Scientist: The target is a DUF86 domain-containing protein from Chloroflexota.

Target sequence: MPHNEQAQSYLWDMREAAREITGFMRGIKFHEFEKNKMLRSAVERQLLIIGEAAVHISPQYRNQRPEIAWINLIGFRNVLAHEYGETLLNRVWLAATVSVPELLAGLLKLLPDDEK

Starting minibinder: MSEPARRALAIIFARIDALQDELRRRQESGSGDPEENRRILEAIRALAPLAKRVLDEAEEEERRERQQ

Modelled complex:
Amino acid sequence: MPHNEQAQSYLWDMREAAREITGFMRGIKFHEFEKNKMLRSAVERQLLIIGEAAVHISPQYRNQRPEIAWINLIGFRNVLAHEYGETLLNRVWLAATVSVPELLAGLLKLLPDDEK
Amino acid sequence: MSEPARRALAIIFARIDALQDELRRRQESGSGDPEENRRILEAIRALAPLAKRVLDEAEEEERRERQQ
């Protein structure tokens, strides 16, 4: 099933980016995140990767997996393109600490084989 | 962003942070009733929409200011 194979590649990219964010954020408090522009930039890049990968997954596939908040994930691209300053910082923090852990949990159920 | 919005986010994020710390401590100790861990996750999920609403309103305010 070719389109399922395409979806798995994008899901894999999303899982790896989610894992990177989780690692970056381990033990990080909000005030540390607020002061560390390098960390924030790294997290933002991984969020962009997640959003771009999510867009490439077909709407049909996304509708079959409603446990993943596709609209929120795809929305990362718009947030990262148009928001800045304090609003962006808070939006990225919320994504990294709440949305990404939820996404990772869902992706682990979809991608039980991590050899690929 | 307005000062009331900033204060509201600080309160919400502090509560989320405390819940995340509690969950982390339970997972790292290897102890933990799965039901209690689930309750902590649900509390975090209940707080996230509040933070999102504050941020959505702040973005609308900024958009209106740019259109003046």
């Amino acid at each position: 099933m070719p389109h399922n194979e395409q979806a798995q590649s994008y899901l894999w990219d999303m899982r790896e980016a989610a894992r990177e964010i989780t690692g970056f954020m381990r033990g990080i408090k909000f005030h540390e995140f607020e002061k560390n522009k390098m960390l924030r930039s790294a997290v933002e890049r991984q969020l962009l990767i997640i959003g771009e990968a999510a867009v490439h997954i077909s709407p049909q596939y996304r509708n079959q997996r409603p446990e993943i908040a596709w609209i929120n994930l795809i929305g990362f691209r718009n947030v990262l393109a148009h928001e800045y300053g304090e609003t962006l910082l808070n939006r990225v923090w919320l994504a990294a600490t709440v949305s990404v852990p939820e996404l990772l949990a869902g992706l682990l159920k979809l991608l039980p084989d991590d050899e690929k | 962003m307005s000062e009331p919005a900033r204060r509201a986010l600080a309160i919400i994020f502090a509560r989320i942070d405390a819940l995340q710390d509690e969950l982390r401590r339970r997972q790292e100790s290897g102890s933990g009733d799965p039901e209690e861990n689930r309750r902590i996750l649900e509390a975090i999920r209940a707080l996230a929409p509040l933070a999102k609403r504050v941020l959505d309103e702040a973005e609308e305010e900024e958009r209106r200011e740019r259109q003046q």

Every structure and outcome here is a computed prediction, not a laboratory measurement.

The first candidate carries Phe13Arg and Ala51Gly. Phe13, in the binder's first helix, rests against target Phe30, Asn90, Trp93 and Leu94, while Ala51, in its second, meets Leu94. How would you characterise the outcome?

Colleague: Predicted binding improves, so this becomes the template, the best design so far, on which candidates are built. Arg13 keeps Phe30 and Trp93 and hydrogen-bonds to Asn90, while Gly51 only grazes Leu94. Binder Leu9 loosens from Asn90, and binder Asp17 loses its salt bridge to target Lys29. Arginine may suit a site with both aromatic and polar groups, but neither mutation can be credited alone.

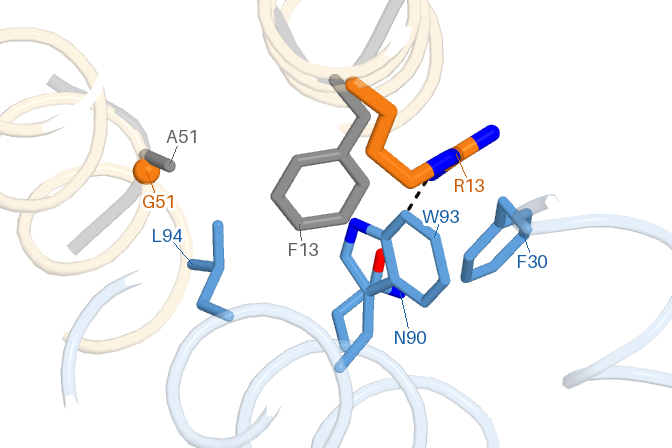
Phe13Arg and Ala51Gly beside target Phe30, Asn90, Trp93 and Leu94, with old side chains gray, new ones orange and target residues blue. Dashes in these pictures mark polar contacts in a single prediction; the text follows the consensus of the predictions, so the two can differ.

Scientist: Next, Arg13Glu changes that arginine, and Glu62Ala replaces a second-helix residue with no steady target contact. Is binding preserved, improved or reduced?

Colleague: It is predicted to be sharply reduced, with no reliable binding arrangement. A shorter, negative side chain probably suits the target's aromatic rings poorly, though Glu62Ala could contribute.

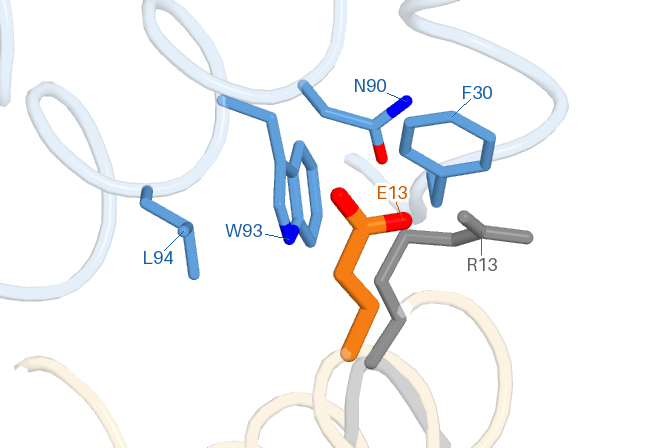
Arg13Glu, overlaid on the earlier design's pose, near target Phe30, Asn90, Trp93 and Leu94.

Scientist: Take Leu9Asp with Leu55His. Binder Leu9 brushes target Asn90, and Leu55, in the second helix, sits against target Thr87, Asn90 and Arg91. Do these disrupt association?

Colleague: Yes, severely in the prediction, which cannot place the binder with confidence. Both mutations put polar groups where leucines face the same target helix, so either might spoil the fit.

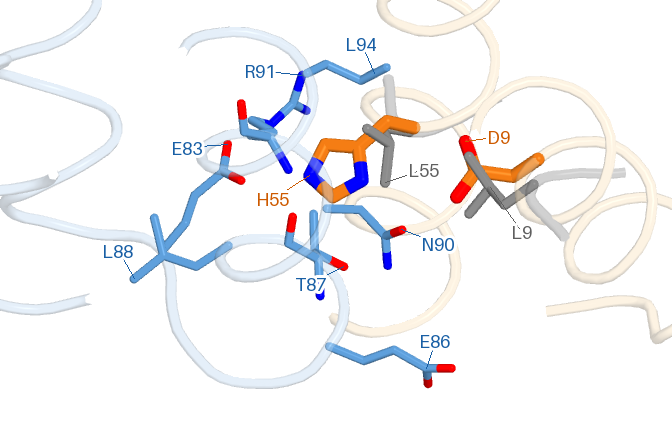
Leu55His and Leu9Asp, overlaid on the earlier pose, with target residues including Thr87, Asn90 and Arg91.

Scientist: Now Leu55His comes with Asp21Trp. Binder Asp21, in the first helix, forms a salt bridge with Lys29 in a target loop. Is this candidate worse than the template?

Colleague: Yes, its predicted binding is far worse, and its placement uncertain. Tryptophan cannot make that salt bridge, but histidine at 55 is common to both this setback and the previous one, making it a suspect.

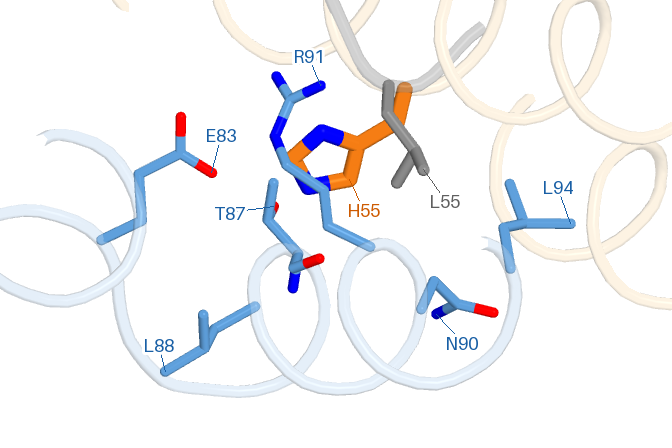
Leu55His, overlaid on the earlier pose, with target residues including Thr87, Asn90 and Arg91.

Scientist: What is the outcome of Ile16Leu with Leu55Thr? Binder Ile16, in the first helix, touches target Val98, and Leu55 covers Thr87, Asn90 and Arg91.

Colleague: Modelled binding is badly impaired, and no dependable pose emerges. Ile16Leu is chemically mild, so I suspect threonine is too short and polar to replace Leu55, although the pair leaves that unproven.

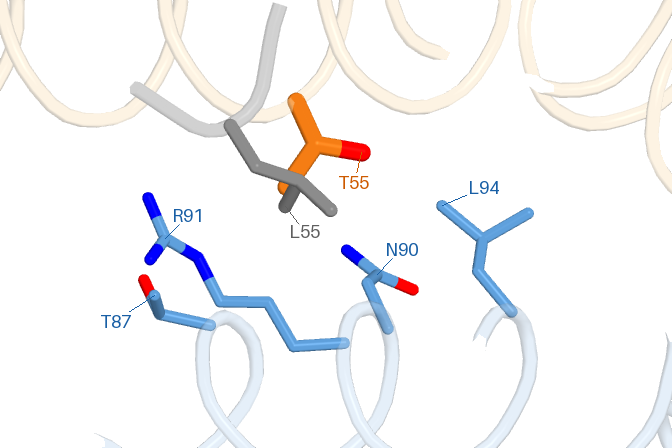
Leu55Thr beside target Thr87, Asn90, Arg91 and Leu94.

Scientist: Arg45Met changes a second-helix residue lying against target Glu102. Is binding preserved, improved or reduced?

Colleague: Preserved, by prediction, and the template stays. Met45 also lies against Glu102, suggesting that a long side chain serves here even without a positive charge.

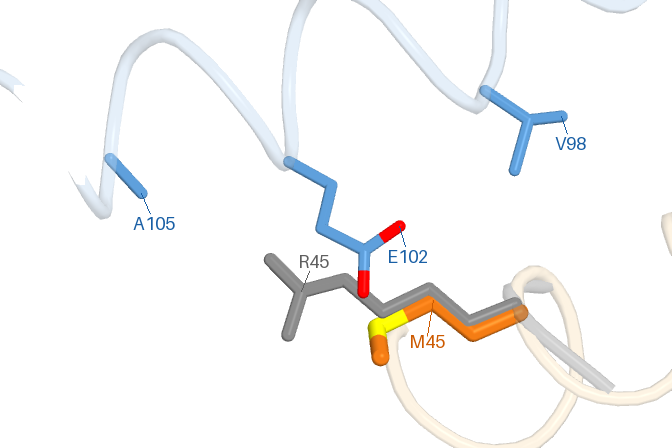
Arg45Met beside target Val98, Glu102 and Ala105.

Scientist: Consider Met1His with Leu55Tyr. Met1, in the binder's opening loop, contacts target Glu86, and Leu55 still meets Thr87, Asn90 and Arg91. Is association disrupted?

Colleague: Yes, the computed result is much poorer, without a trustworthy pose. Tyrosine may be too bulky. Histidine, threonine and tyrosine at 55 all accompany large losses, which points to a need for leucine's size and nonpolar shape, though each comes with another mutation.

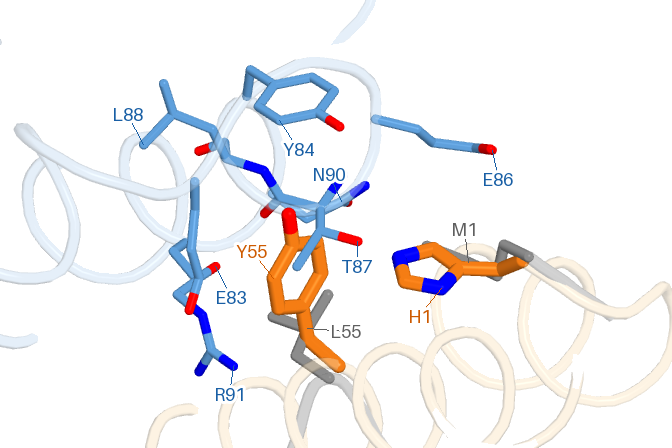
Leu55Tyr and Met1His, overlaid on the earlier pose, with target residues including Glu86, Thr87, Asn90 and Arg91.

Scientist: Leu9Ser and Arg13Tyr replace the binder's light touch on target Asn90 and the arginine that engages Phe30, Trp93 and Asn90. Is this worse than the template?

Colleague: Yes, far worse in predicted binding, with no settled position on the target. Tyrosine's rigid ring may not reproduce arginine's contacts, but the starting design accommodates phenylalanine there, so the small, polar Ser9 could also be responsible.

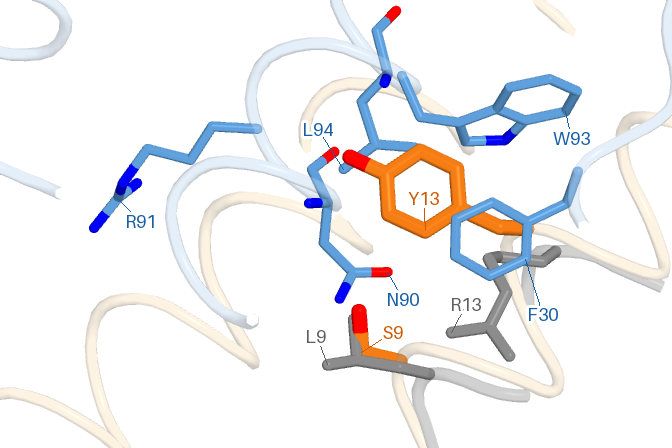
Arg13Tyr and Leu9Ser, overlaid on the earlier pose, with target residues including Phe30, Asn90 and Trp93.

Scientist: How does Arg13Gln fare alone, changing that same residue beside target Phe30, Trp93 and Asn90?

Colleague: Predicted binding is heavily impaired, and the pose becomes unreliable. This isolates position 13. Glutamine can form hydrogen bonds, so that ability seems insufficient without arginine's reach or its flat, positive tip, which can interact with aromatic rings.

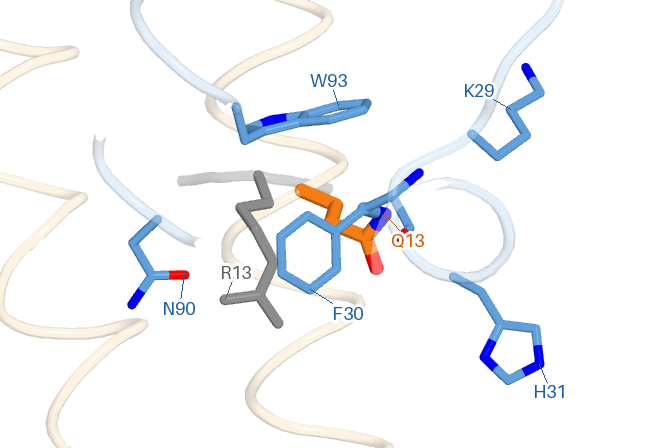
Arg13Gln with target residues including Phe30, Asn90 and Trp93.

Scientist: Ile16Val shortens the binder side chain touching target Val98. Is binding preserved, improved or reduced?

Colleague: It is expected to be preserved, so the template stands. Val16 still reaches Val98, and the missing carbon apparently matters little to this hydrophobic contact.

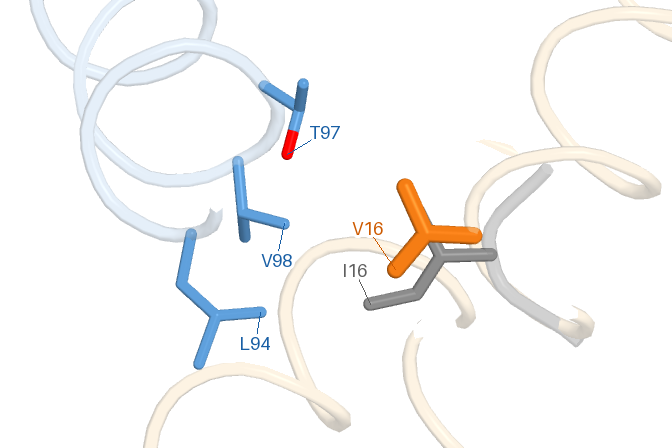
Ile16Val beside target Leu94, Thr97 and Val98.

Scientist: Asp21Glu lengthens the binder's salt-bridge partner for target Lys29. Does it disrupt association?

Colleague: No, association is predicted to improve, and this becomes the template. Glu21 keeps the salt bridge and also nestles against the lysine, although binder Ile16 loses touch with target Val98. The extra methylene plausibly gives the same charge a more comfortable reach.

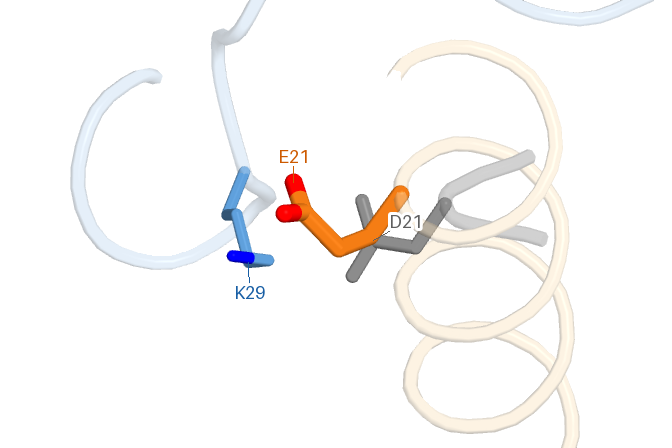
Asp21Glu beside target Lys29.

Scientist: With Glu21 in place, Arg13Met replaces the arginine that lies on target Phe30 and Trp93 and bonds to Asn90. Is it worse than the template?

Colleague: Yes, predicted binding is much worse. Met13 contacts Asn90, Trp93 and Leu94, but gives up Phe30 and the hydrogen bond. Binder Arg6 also leaves target Glu86, and binder Asp17 loses its hydrogen bond to the Phe30 backbone. Together with glutamine, this suggests the site favors length and a positive, hydrogen-bonding tip in combination.

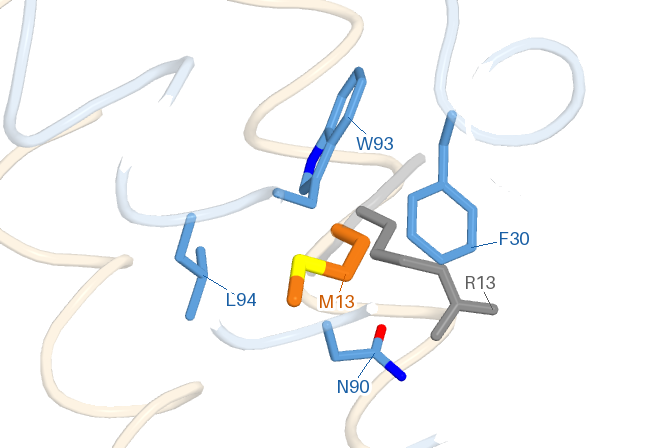
Arg13Met beside target Phe30, Asn90, Trp93 and Leu94.

Scientist: Leu9Ile and Asp17Glu both fall in the binder's first helix. Leu9 skims target Asn90, while Asp17 touches Lys29 and Trp93 and hydrogen-bonds to the Phe30 backbone. What is the outcome?

Colleague: Modelled binding improves, and both mutations enter the template. Ile9 sits more firmly on Asn90. Glu17 keeps the backbone bond and Trp93 but leaves Lys29, and binder Arg6 slips off target Glu86. Closer packing at 9 may help, though the two effects cannot be separated.

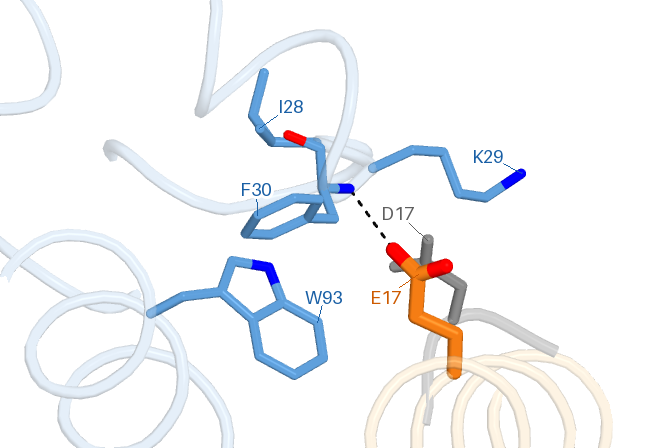
Asp17Glu beside target Ile28, Lys29, Phe30 and Trp93.

Scientist: Lys52Leu alters a second-helix residue with only glancing contacts to target Asn72, Arg91 and Leu94. Is binding preserved, improved or reduced?

Colleague: The prediction has it preserved, and the template is unchanged. Leu52 settles against Leu94 and removes a positive charge near Arg91. Both sound helpful, so the contacts don't explain the lack of gain.

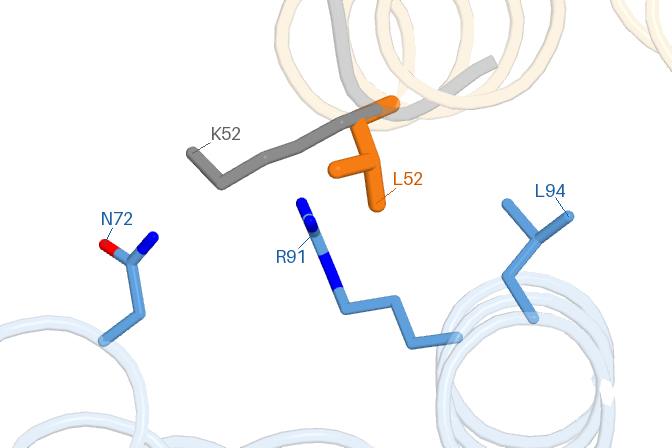
Lys52Leu beside target Asn72, Arg91 and Leu94.

Scientist: Glu3Pro changes a residue at the start of the binder's first helix, with no consistent target contact. Does it disrupt association?

Colleague: No, predicted association is essentially unaffected, and the mutation isn't kept. Pro3 also stays clear of the target, while binder Arg6 regains contact with Glu86. Proline is often tolerated in a helix's first turn, which may apply here.

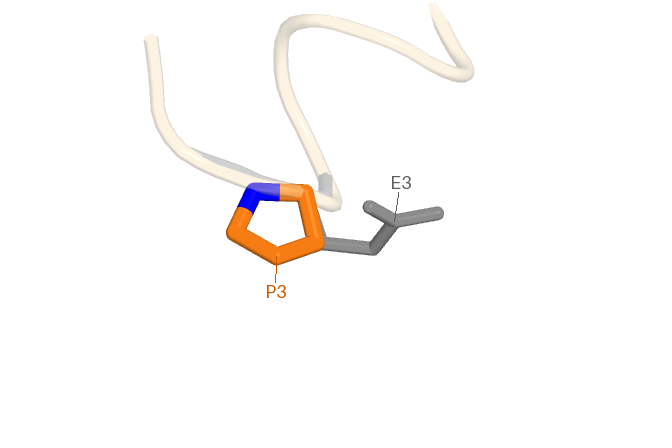
Glu3Pro, with no target residue close enough to be drawn.

Scientist: Pro4Lys is paired with Lys52Leu. Binder Pro4 has no lasting target contact, and Lys52 grazes target Asn72, Arg91 and Leu94. Is this worse than the template?

Colleague: No, predicted binding is about equivalent, so the template holds. Lys4 makes no steady contact, and Leu52 again meets Leu94. Neither position seems to limit this interface.

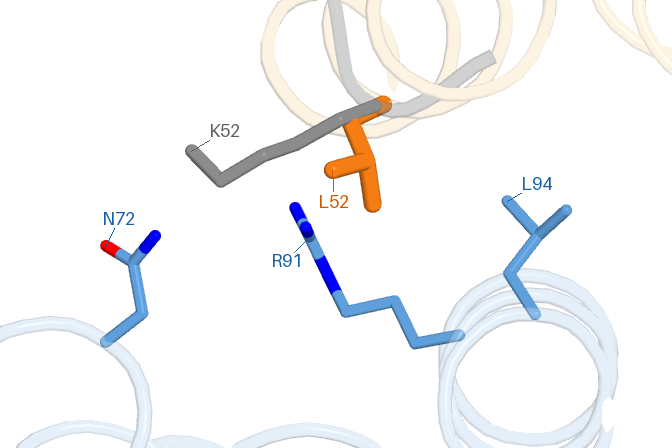
Lys52Leu, from the candidate with Pro4Lys, beside target Asn72, Arg91 and Leu94.

Scientist: Which design is best overall?

Colleague: The one carrying Leu9Ile, Phe13Arg, Asp17Glu, Asp21Glu and Ala51Gly. Its predicted binding is far better than the starting design's, and its interface is modelled with confidence.

Final sequence: MSEPARRAIAIIRARIEALQEELRRRQESGSGDPEENRRILEAIRALAPLGKRVLDEAEEEERRERQQ

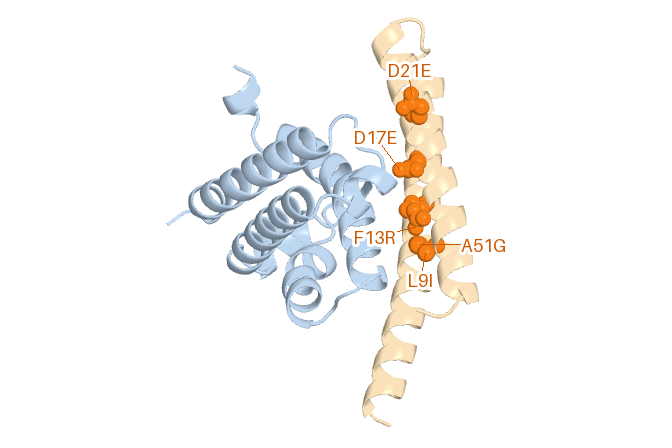
The final complex, with the target pale blue, the binder pale orange and side chains that differ from the start as orange spheres.

Scientist: What does this target want from a binder?

Colleague: The predictions most clearly favor arginine at binder position 13, lying against target Phe30 and Trp93 and hydrogen-bonding to Asn90. They also favor keeping Leu55 against Thr87, Asn90 and Arg91, though that evidence comes from paired mutations.

Around these, they favor nonpolar Ile9 on target Asn90 together with Glu17 at the Phe30 backbone. Glutamate also beats aspartate at 21, although its Lys29 contact does not persist in the final model. That model has further support from binder Arg6 and Asp56, forming salt bridges with target Glu86 and Arg91, binder Gln20 bonding to the Thr97 backbone, and binder Ile44 and Ala48 covering Val98.

There appears to be room for valine at binder position 16, methionine at 45, leucine at 52 and changes at 3 and 4, without a predicted gain. The predictions argue against shorter or uncharged replacements for Arg13 and, less certainly, against small polar residues at 9 and polar or bulky aromatic residues at 55.